# Nanobody replacements against a bacterial winged helix DNA-binding domain-containing protein

The target is a bacterial winged helix DNA-binding domain-containing protein.

Target sequence: MTPDGFDELIHPSTRLSLMATLAAADWAEFAYLKEQLGLSDSALSKQLSTLEDAGYLTTDRQATGRRRTVRAQLTDRGRNAFAGHMAALQAIVAQSLAK

Starting nanobody (VHH), numbered sequentially along the chain: EVQLVESGGGVVQPGRSLRLSCAASGFTVSIYNMHWVRQAPGKGLEWIGNIGIFGSTDYNPSLKSLVTISRDDSTNTLYLQMNSLRAEDTAIYYCARHGGIPGPSNYPGLYFSSWGKGTLVTVSS

Co-folded model of the target and the binder:
Amino acid sequence: MTPDGFDELIHPSTRLSLMATLAAADWAEFAYLKEQLGLSDSALSKQLSTLEDAGYLTTDRQATGRRRTVRAQLTDRGRNAFAGHMAALQAIVAQSLAK
Amino acid sequence: EVQLVESGGGVVQPGRSLRLSCAASGFTVSIYNMHWVRQAPGKGLEWIGNIGIFGSTDYNPSLKSLVTISRDDSTNTLYLQMNSLRAEDTAIYYCARHGGIPGPSNYPGLYFSSWGKGTLVTVSS
């Protein structure tokens, strides 16, 4: 039985790492996230889109002339979902130790 | 609107303890990385420590034995407990929400998105 708050979207290791990285700050630029996670541009873009579609983060994209800047920021919903997922993982471990 | 209001400052004698409060509104403090910083007269900002979304704390090594950061999620309030106060602890104390991270991981320094007006602590005999 999966504890309350377990989140199938956040659980895969790449999205878990991305959520954890974003939770530590108010926002982060694409370049920072790419370096921290070791992802290609396309792989990071796909992960951000998946989480944005779920309402867990927003992105701020700007194109001024030839320069582009992308920031990602967890929504309050995303921050709560991440916290809930981590609590669920802790509960799974606690249940195993009690058996 | 995001607001942080520090309180609990005042004049205290050396050796005493003091607990500062930071009331937050416009966001839920427990799901952000929150910091305490201070600024002594004529000095730059000094980082005291932080509390993360899981309740884990990290402290400036020079202050670690003297301070404790906690929070009360039911009141959306952050606390700084300071013990064995000294004259050099005289400062304006601020609570702050961790800010954005521009660019690659080698960008140094703390960056805060929001902070309050501070509360003055004066340690004087």

All structures and outcomes described here are predicted by computation, and none is an experimental measurement.

## Trial 1: G103P/Y111D

G103P/Y111D comes out ahead of the starting design in the prediction and becomes the current lead. In CDR3, proline lacks an amide hydrogen, and position 103 loses its backbone hydrogen bond to target E29, while D111 only grazes target W27. Binder P102 moves from target W27 onto E29 and Y32. A stiffer loop may help, but neither replacement can be credited separately.

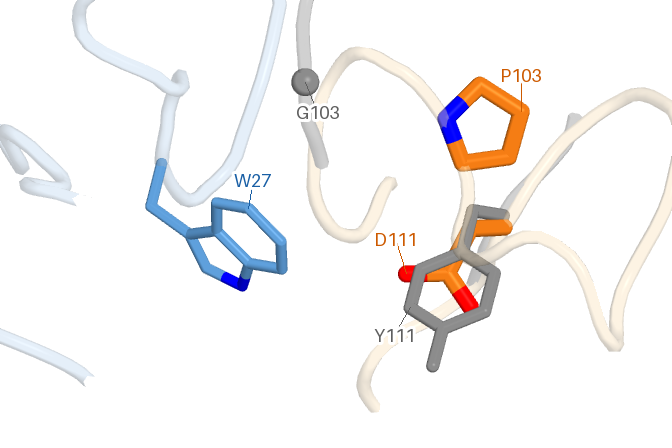
G103P/Y111D near target W27, with the old binder laid onto the new pose, old side chains gray, new ones orange and target residues blue. Only one of the repeated predictions is pictured each time, with dashes for its possible hydrogen bonds; some don't hold up in repeat predictions, and the text doesn't count them.

## Trial 2: P102Y

P102Y is computed to be unfavorable relative to the current lead. The proline rests against target E29 and Y32, whereas tyrosine keeps only E29, and binder P103 now meets both. The large ring may fit this part of CDR3 less well, although the contacts are mostly redistributed.

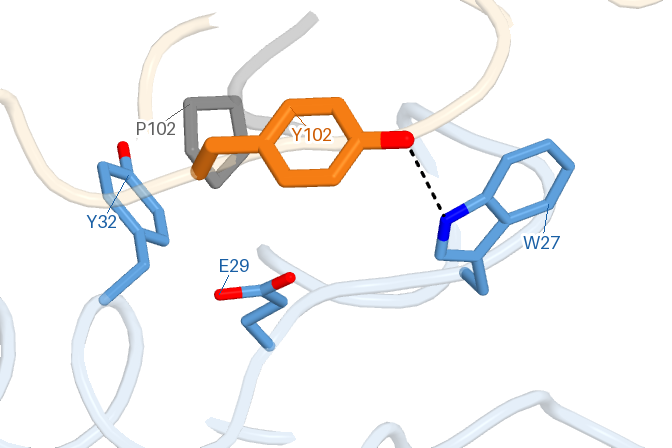
P102Y with target W27, E29 and Y32.

## Trial 3: H98Q

The prediction puts H98Q ahead, and it is carried forward. Both histidine and glutamine lie against target A25 from CDR3, so the visible changes are in CDR1. Binder I31 trades its packing and backbone hydrogen bond with target R79 for contact with A23, F82 and A83, and binder Y32 loses its hydrogen bond to target D76. The more flexible glutamine may help indirectly, letting I31 settle on a nonpolar helical patch.

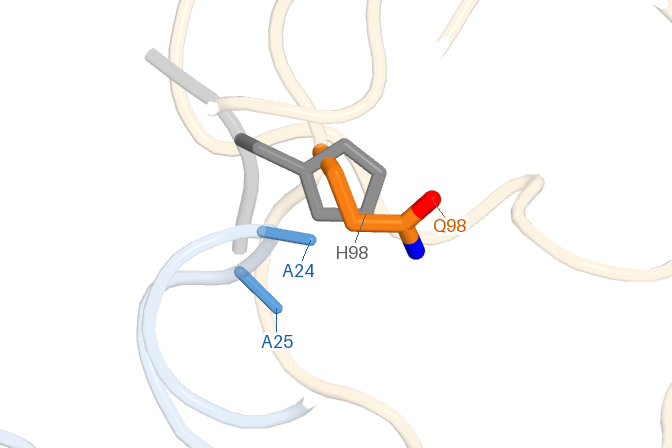
H98Q beside target A24 and A25.

## Trial 4: P102S

P102S falls far behind the current lead in the prediction. Serine packs against target E29, where proline only brushes W27 and E29. Farther away, binder I31 leaves target A23 and F82 for R79, and binder Y32 loses target A24. In this background, loosening CDR3 may disturb the seating of CDR1.

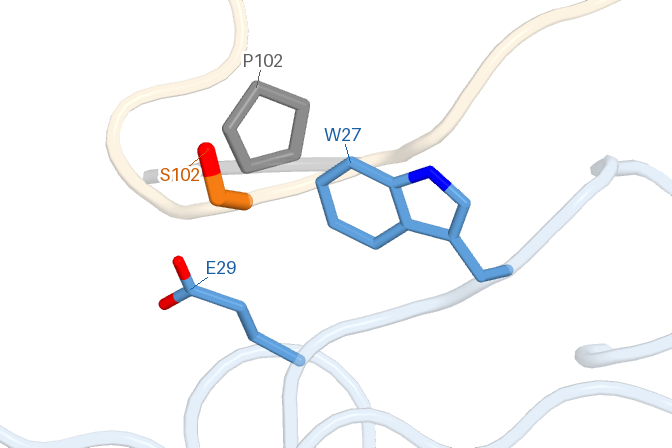
P102S with target W27 and E29.

## Trial 5: I101F/P102S

Together, I101F/P102S are computed to be unfavorable. F101 keeps isoleucine's packing with target A25, A28 and Y32 and its backbone hydrogen bonds to W27 and E29, and also reaches A24. S102 sits against target W27 and E29. These local gains may be outweighed by binder I31 withdrawing from the nonpolar patch to target R79.

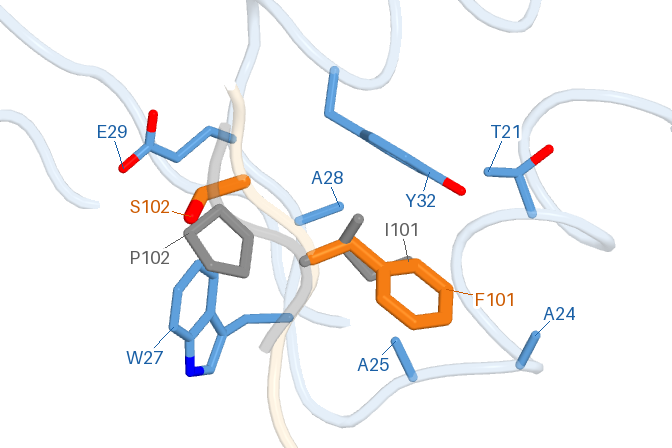
I101F/P102S among target T21, A24, A25, W27, A28, E29 and Y32.

## Trial 6: R97H/I101L/D111L

R97H/I101L/D111L comes out far behind in the prediction. Histidine, shorter than arginine and mostly neutral, loses the salt bridge from binder position 97 to target D26. L101 preserves the isoleucine contacts, and L111 gains packing with target W27. The missing charge pair is a plausible cause, but it is not tested alone.

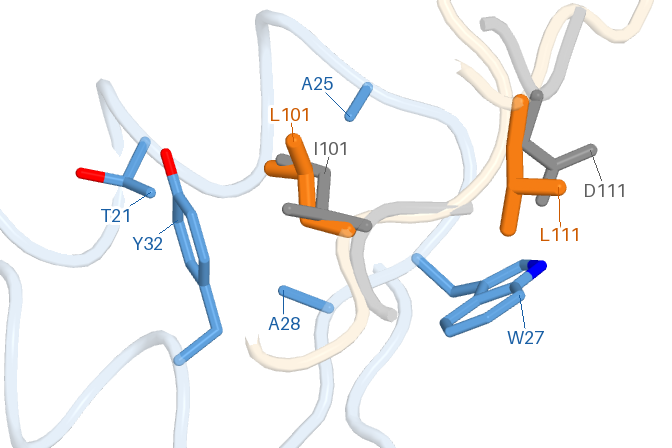
I101L/D111L with target T21, A25, W27, A28 and Y32.

## Trial 7: I101F

I101F alone is computed to be about neutral, and the current lead keeps isoleucine. The ring adds target T21 and A24 to the existing contacts, and the backbone hydrogen bonds persist. The site evidently has room for a larger hydrophobic residue, but the extra contact brings no predicted advantage.

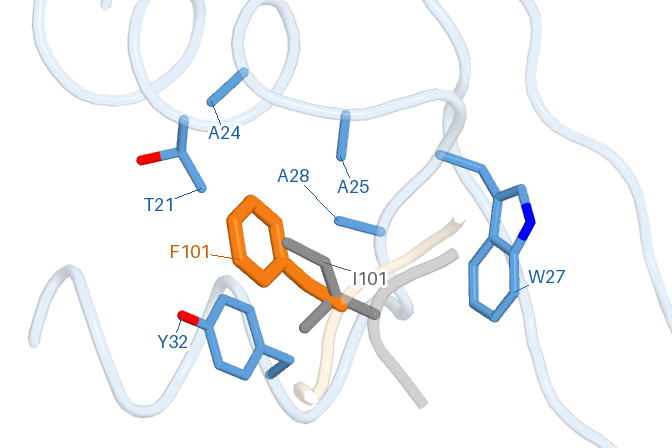
I101F among target T21, A24, A25, W27, A28 and Y32.

## Trial 8: S56L/Q98R/P103G

The computed effect of S56L/Q98R/P103G is strongly unfavorable. Position 56 in CDR2 has no lasting target contact before or after. R98 still meets target A25 and adds a backbone hydrogen bond with D26, while G103 recovers its bond to target E29. Binder I31, however, returns from the nonpolar patch to target R79. That shift may matter more than the added bonds, though it cannot be assigned to one replacement.

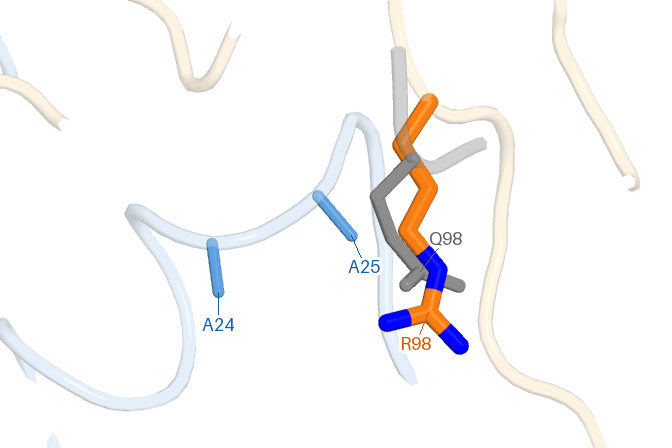
Q98R beside target A24 and A25.

## Trial 9: N33S

N33S lands far behind the current lead in the prediction. N33 in CDR1 makes a backbone-to-backbone hydrogen bond with target A24, but the serine variant cannot be placed reliably on the target. Asparagine may support the local loop shape, although there are no dependable new contacts to confirm this.

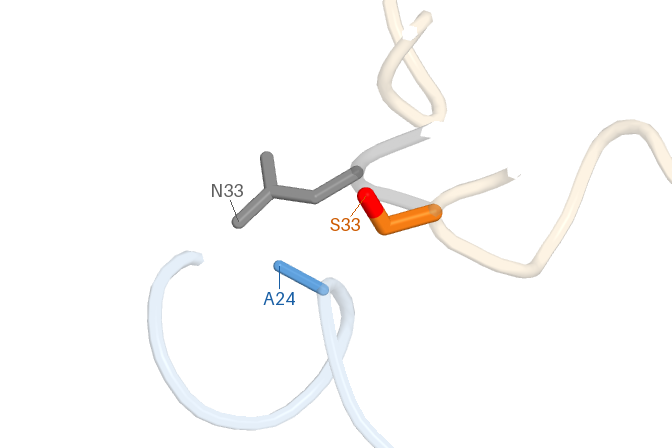
N33S near target A24.

## Trial 10: Q98K/I101L

Q98K/I101L is computed to be unfavorable. K98 retains target A25 and adds a backbone hydrogen bond with D26, and L101 reproduces the isoleucine contacts. Binder I31 leaves the nonpolar patch for target R79 and N80. The resemblance to the Q98R-containing variant suggests that position 98 influences where CDR1 sits.

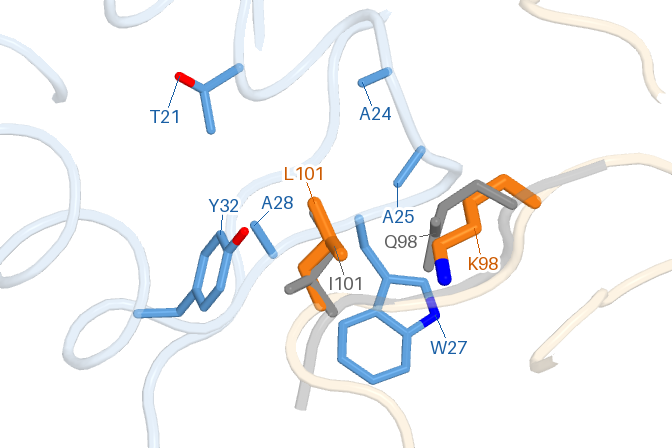
Q98K/I101L with target T21, A24, A25, W27, A28 and Y32.

## Trial 11: Y32K/G100W

The prediction places Y32K/G100W far behind. In the current lead, binder Y32 lies against target A24, A25 and R79 and hydrogen-bonds to D26 and R79, while binder G100 skims target D26 and W27. The variant has no trustworthy modelled pose. Losing the tyrosine ring, crowding CDR3 with tryptophan, or both could be responsible.

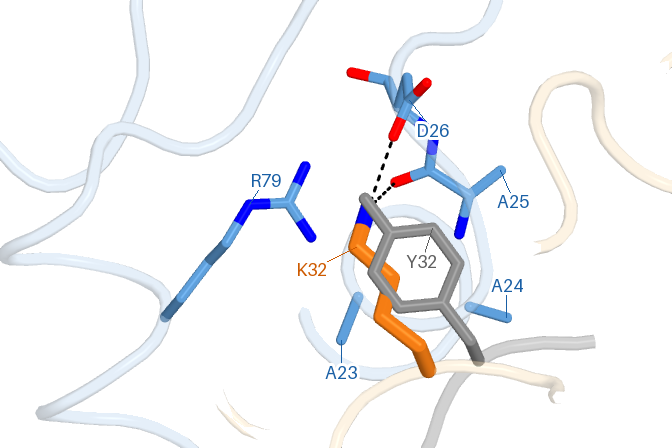
Binder Y32K with target A23, A24, A25, D26 and R79.

## Trial 12: P102N

P102N is computed to be strongly unfavorable. Asparagine makes fuller contact with target E29 than proline does, yet binder I31 loses target A23 and F82, and binder Y32 loses target A24. As with P102S alone, the cost appears to lie in CDR1 packing.

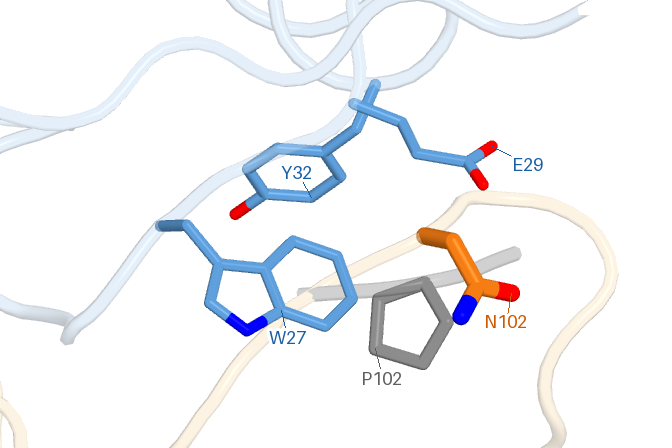
P102N with target W27, E29 and Y32.

## Trial 13: I31V

I31V comes out far behind in the prediction. Isoleucine covers target A23, F82 and A83, whereas valine lies against R79 and forms a backbone hydrogen bond to it. Binder Y32 also loses target A24, A25 and D26. This single replacement suggests that isoleucine's extra carbon helps it reach the nonpolar patch and hold its neighbor in place.

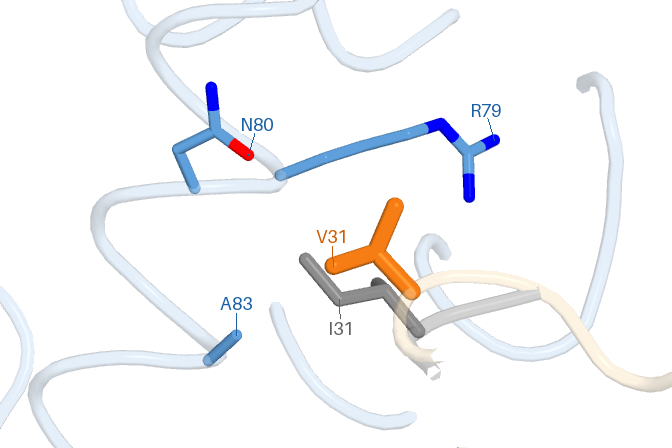
I31V near target R79, N80 and A83, with the old binder laid onto the new pose.

## Trial 14: G100F/I101M

For G100F/I101M, the computed result is strongly unfavorable. The binder's placement becomes too uncertain to tell whether M101 keeps isoleucine's packing and backbone hydrogen bonds. Both variants with an aromatic residue at position 100 behave this way, suggesting that glycine's small size or flexibility matters beside target D26 and W27. Each, however, includes another replacement.

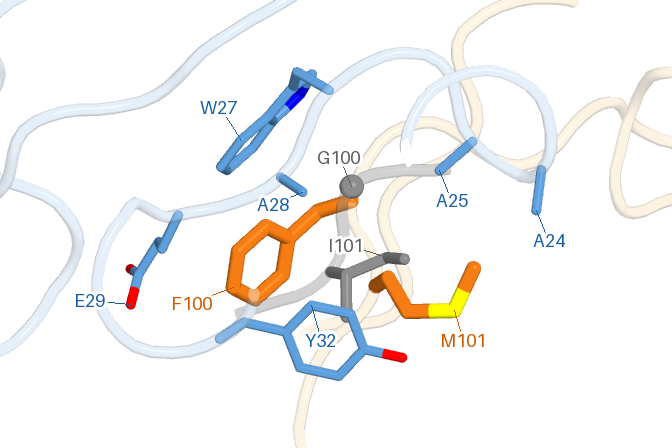
G100F/I101M with target A24, A25, W27, A28, E29 and Y32.

## Trial 15: Q98L/P103S

Q98L/P103S ends up far behind the current lead in the prediction. L98 keeps target A25 and gains a backbone hydrogen bond with D26, and S103 gains one to target E29. The pose shifts, however, and binder I31 moves from the nonpolar patch to target R79 and N80. Added CDR3 hydrogen bonds again seem unable to offset displaced CDR1 packing.

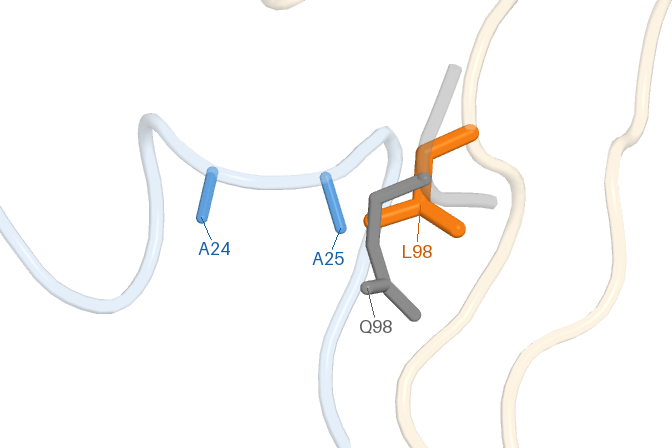
Q98L beside target A24 and A25.

## Trial 16: I53L/I101L/P102S

I53L/I101L/P102S is computed to be favorable and becomes the current lead. In CDR2, isoleucine's packing with target F82 gives way to light leucine contact with A20 and F82. L101 retains the existing contacts, S102 both packs against and hydrogen-bonds to target E29, and binder P103 gains target A31 and Y32. Binder I31 stays on the nonpolar patch. Since P102S alone is strongly unfavorable, one or both leucines may let the serine engage the target without unseating CDR1.

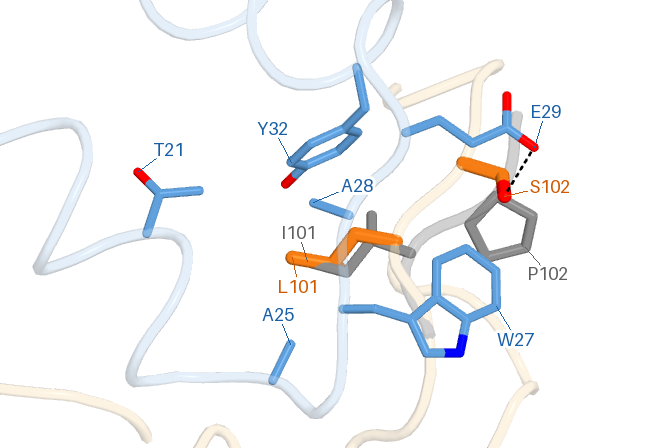
I101L/P102S among target T21, A25, W27, A28, E29 and Y32.

## Trial 17: L53W

L53W comes out behind the current lead in the prediction. Tryptophan packs against target A20, F82 and M86, a surface that leucine only skirts. Meanwhile, binder I31 loses target F82 and A83, and binder Y32 loses its packing with target R79. The bulky indole may compete with CDR1 for space along the same helix.

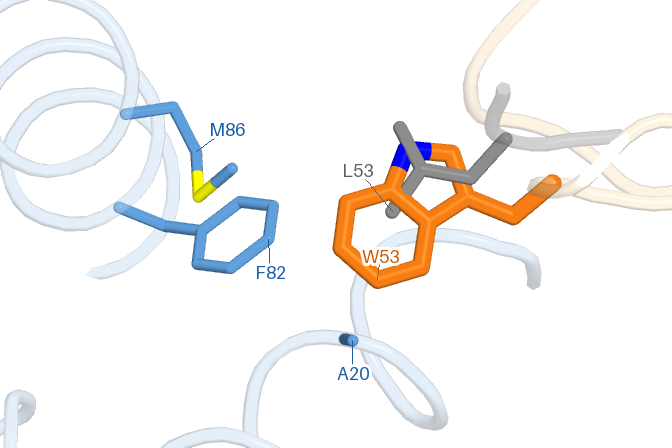
L53W with target A20, F82 and M86.

## Trial 18: I31L/N33K/S105E

I31L/N33K/S105E is computed to be strongly unfavorable. L31 leaves the nonpolar patch for target R79, K33 touches target A24 without the backbone hydrogen bond, and E105 loses serine's contact with target Y32. Binder Y32 also loses target A24, A25 and D26. The likeness to I31V points to side-chain shape at position 31, although the other replacements may contribute.

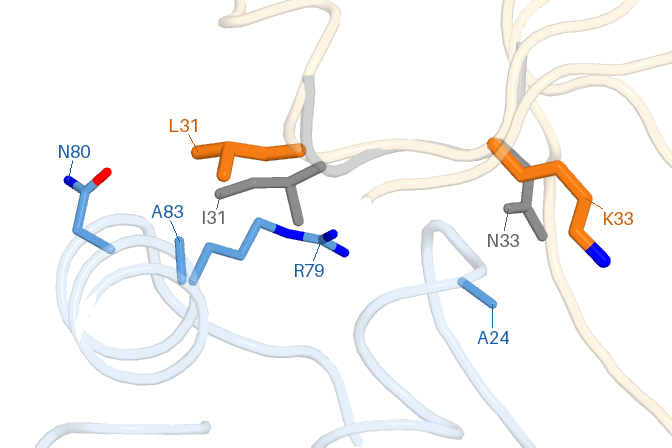
I31L/N33K near target A24, R79, N80 and A83, with the old binder laid onto the new pose.

## The resulting design and what the predictions favor

The best design overall comes from trial 16. It carries I53L/H98Q/I101L/P102S/G103P/Y111D and comes out far ahead of the starting nanobody, with a confidently predicted interface.

Final sequence: EVQLVESGGGVVQPGRSLRLSCAASGFTVSIYNMHWVRQAPGKGLEWIGNIGLFGSTDYNPSLKSLVTISRDDSTNTLYLQMNSLRAEDTAIYYCARQGGLSPPSNYPGLDFSSWGKGTLVTVSS

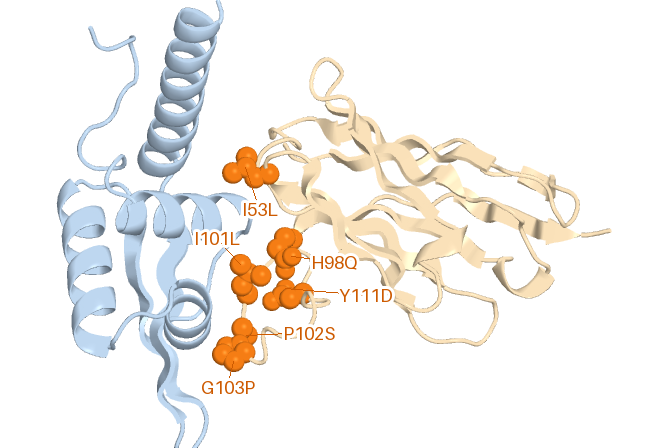
The whole final complex, with the target pale blue, the binder pale orange and side chains that differ from the start as orange spheres.

The predictions favor a binder that follows the target's A25–E29 loop with CDR3 while seating CDR1 on the adjacent helices. In CDR1, they favor isoleucine at position 31 against target A23, F82 and A83, tyrosine at 32 for both packing and hydrogen bonding, and asparagine at 33. In CDR2, a moderately sized aliphatic residue at 53 is preferred to tryptophan, beside an F54 that covers target M86.

In CDR3, the favored design pairs the positive charge of R97 with target D26, which also hydrogen-bonds to binder G99 and S113. It has neutral, polar glutamine at 98 and glycine at 100. Position 101 holds a hydrophobic side chain against target A25, A28 and Y32 while its backbone pairs with W27 and E29, and isoleucine, leucine and phenylalanine all fit. Binder P103 and S105 add packing with target Y32. At 102, proline is preferred to every single replacement tried, and serine comes out ahead only alongside I53L/I101L.

The predictions argue against reshaping I31 or shortening N33. Less directly, from combined replacements, they also disfavor removing the R97 salt bridge, replacing binder Y32 or Q98, and putting an aromatic residue at 100. Extra contacts elsewhere are consistently a poor trade when I31 slips off its nonpolar patch.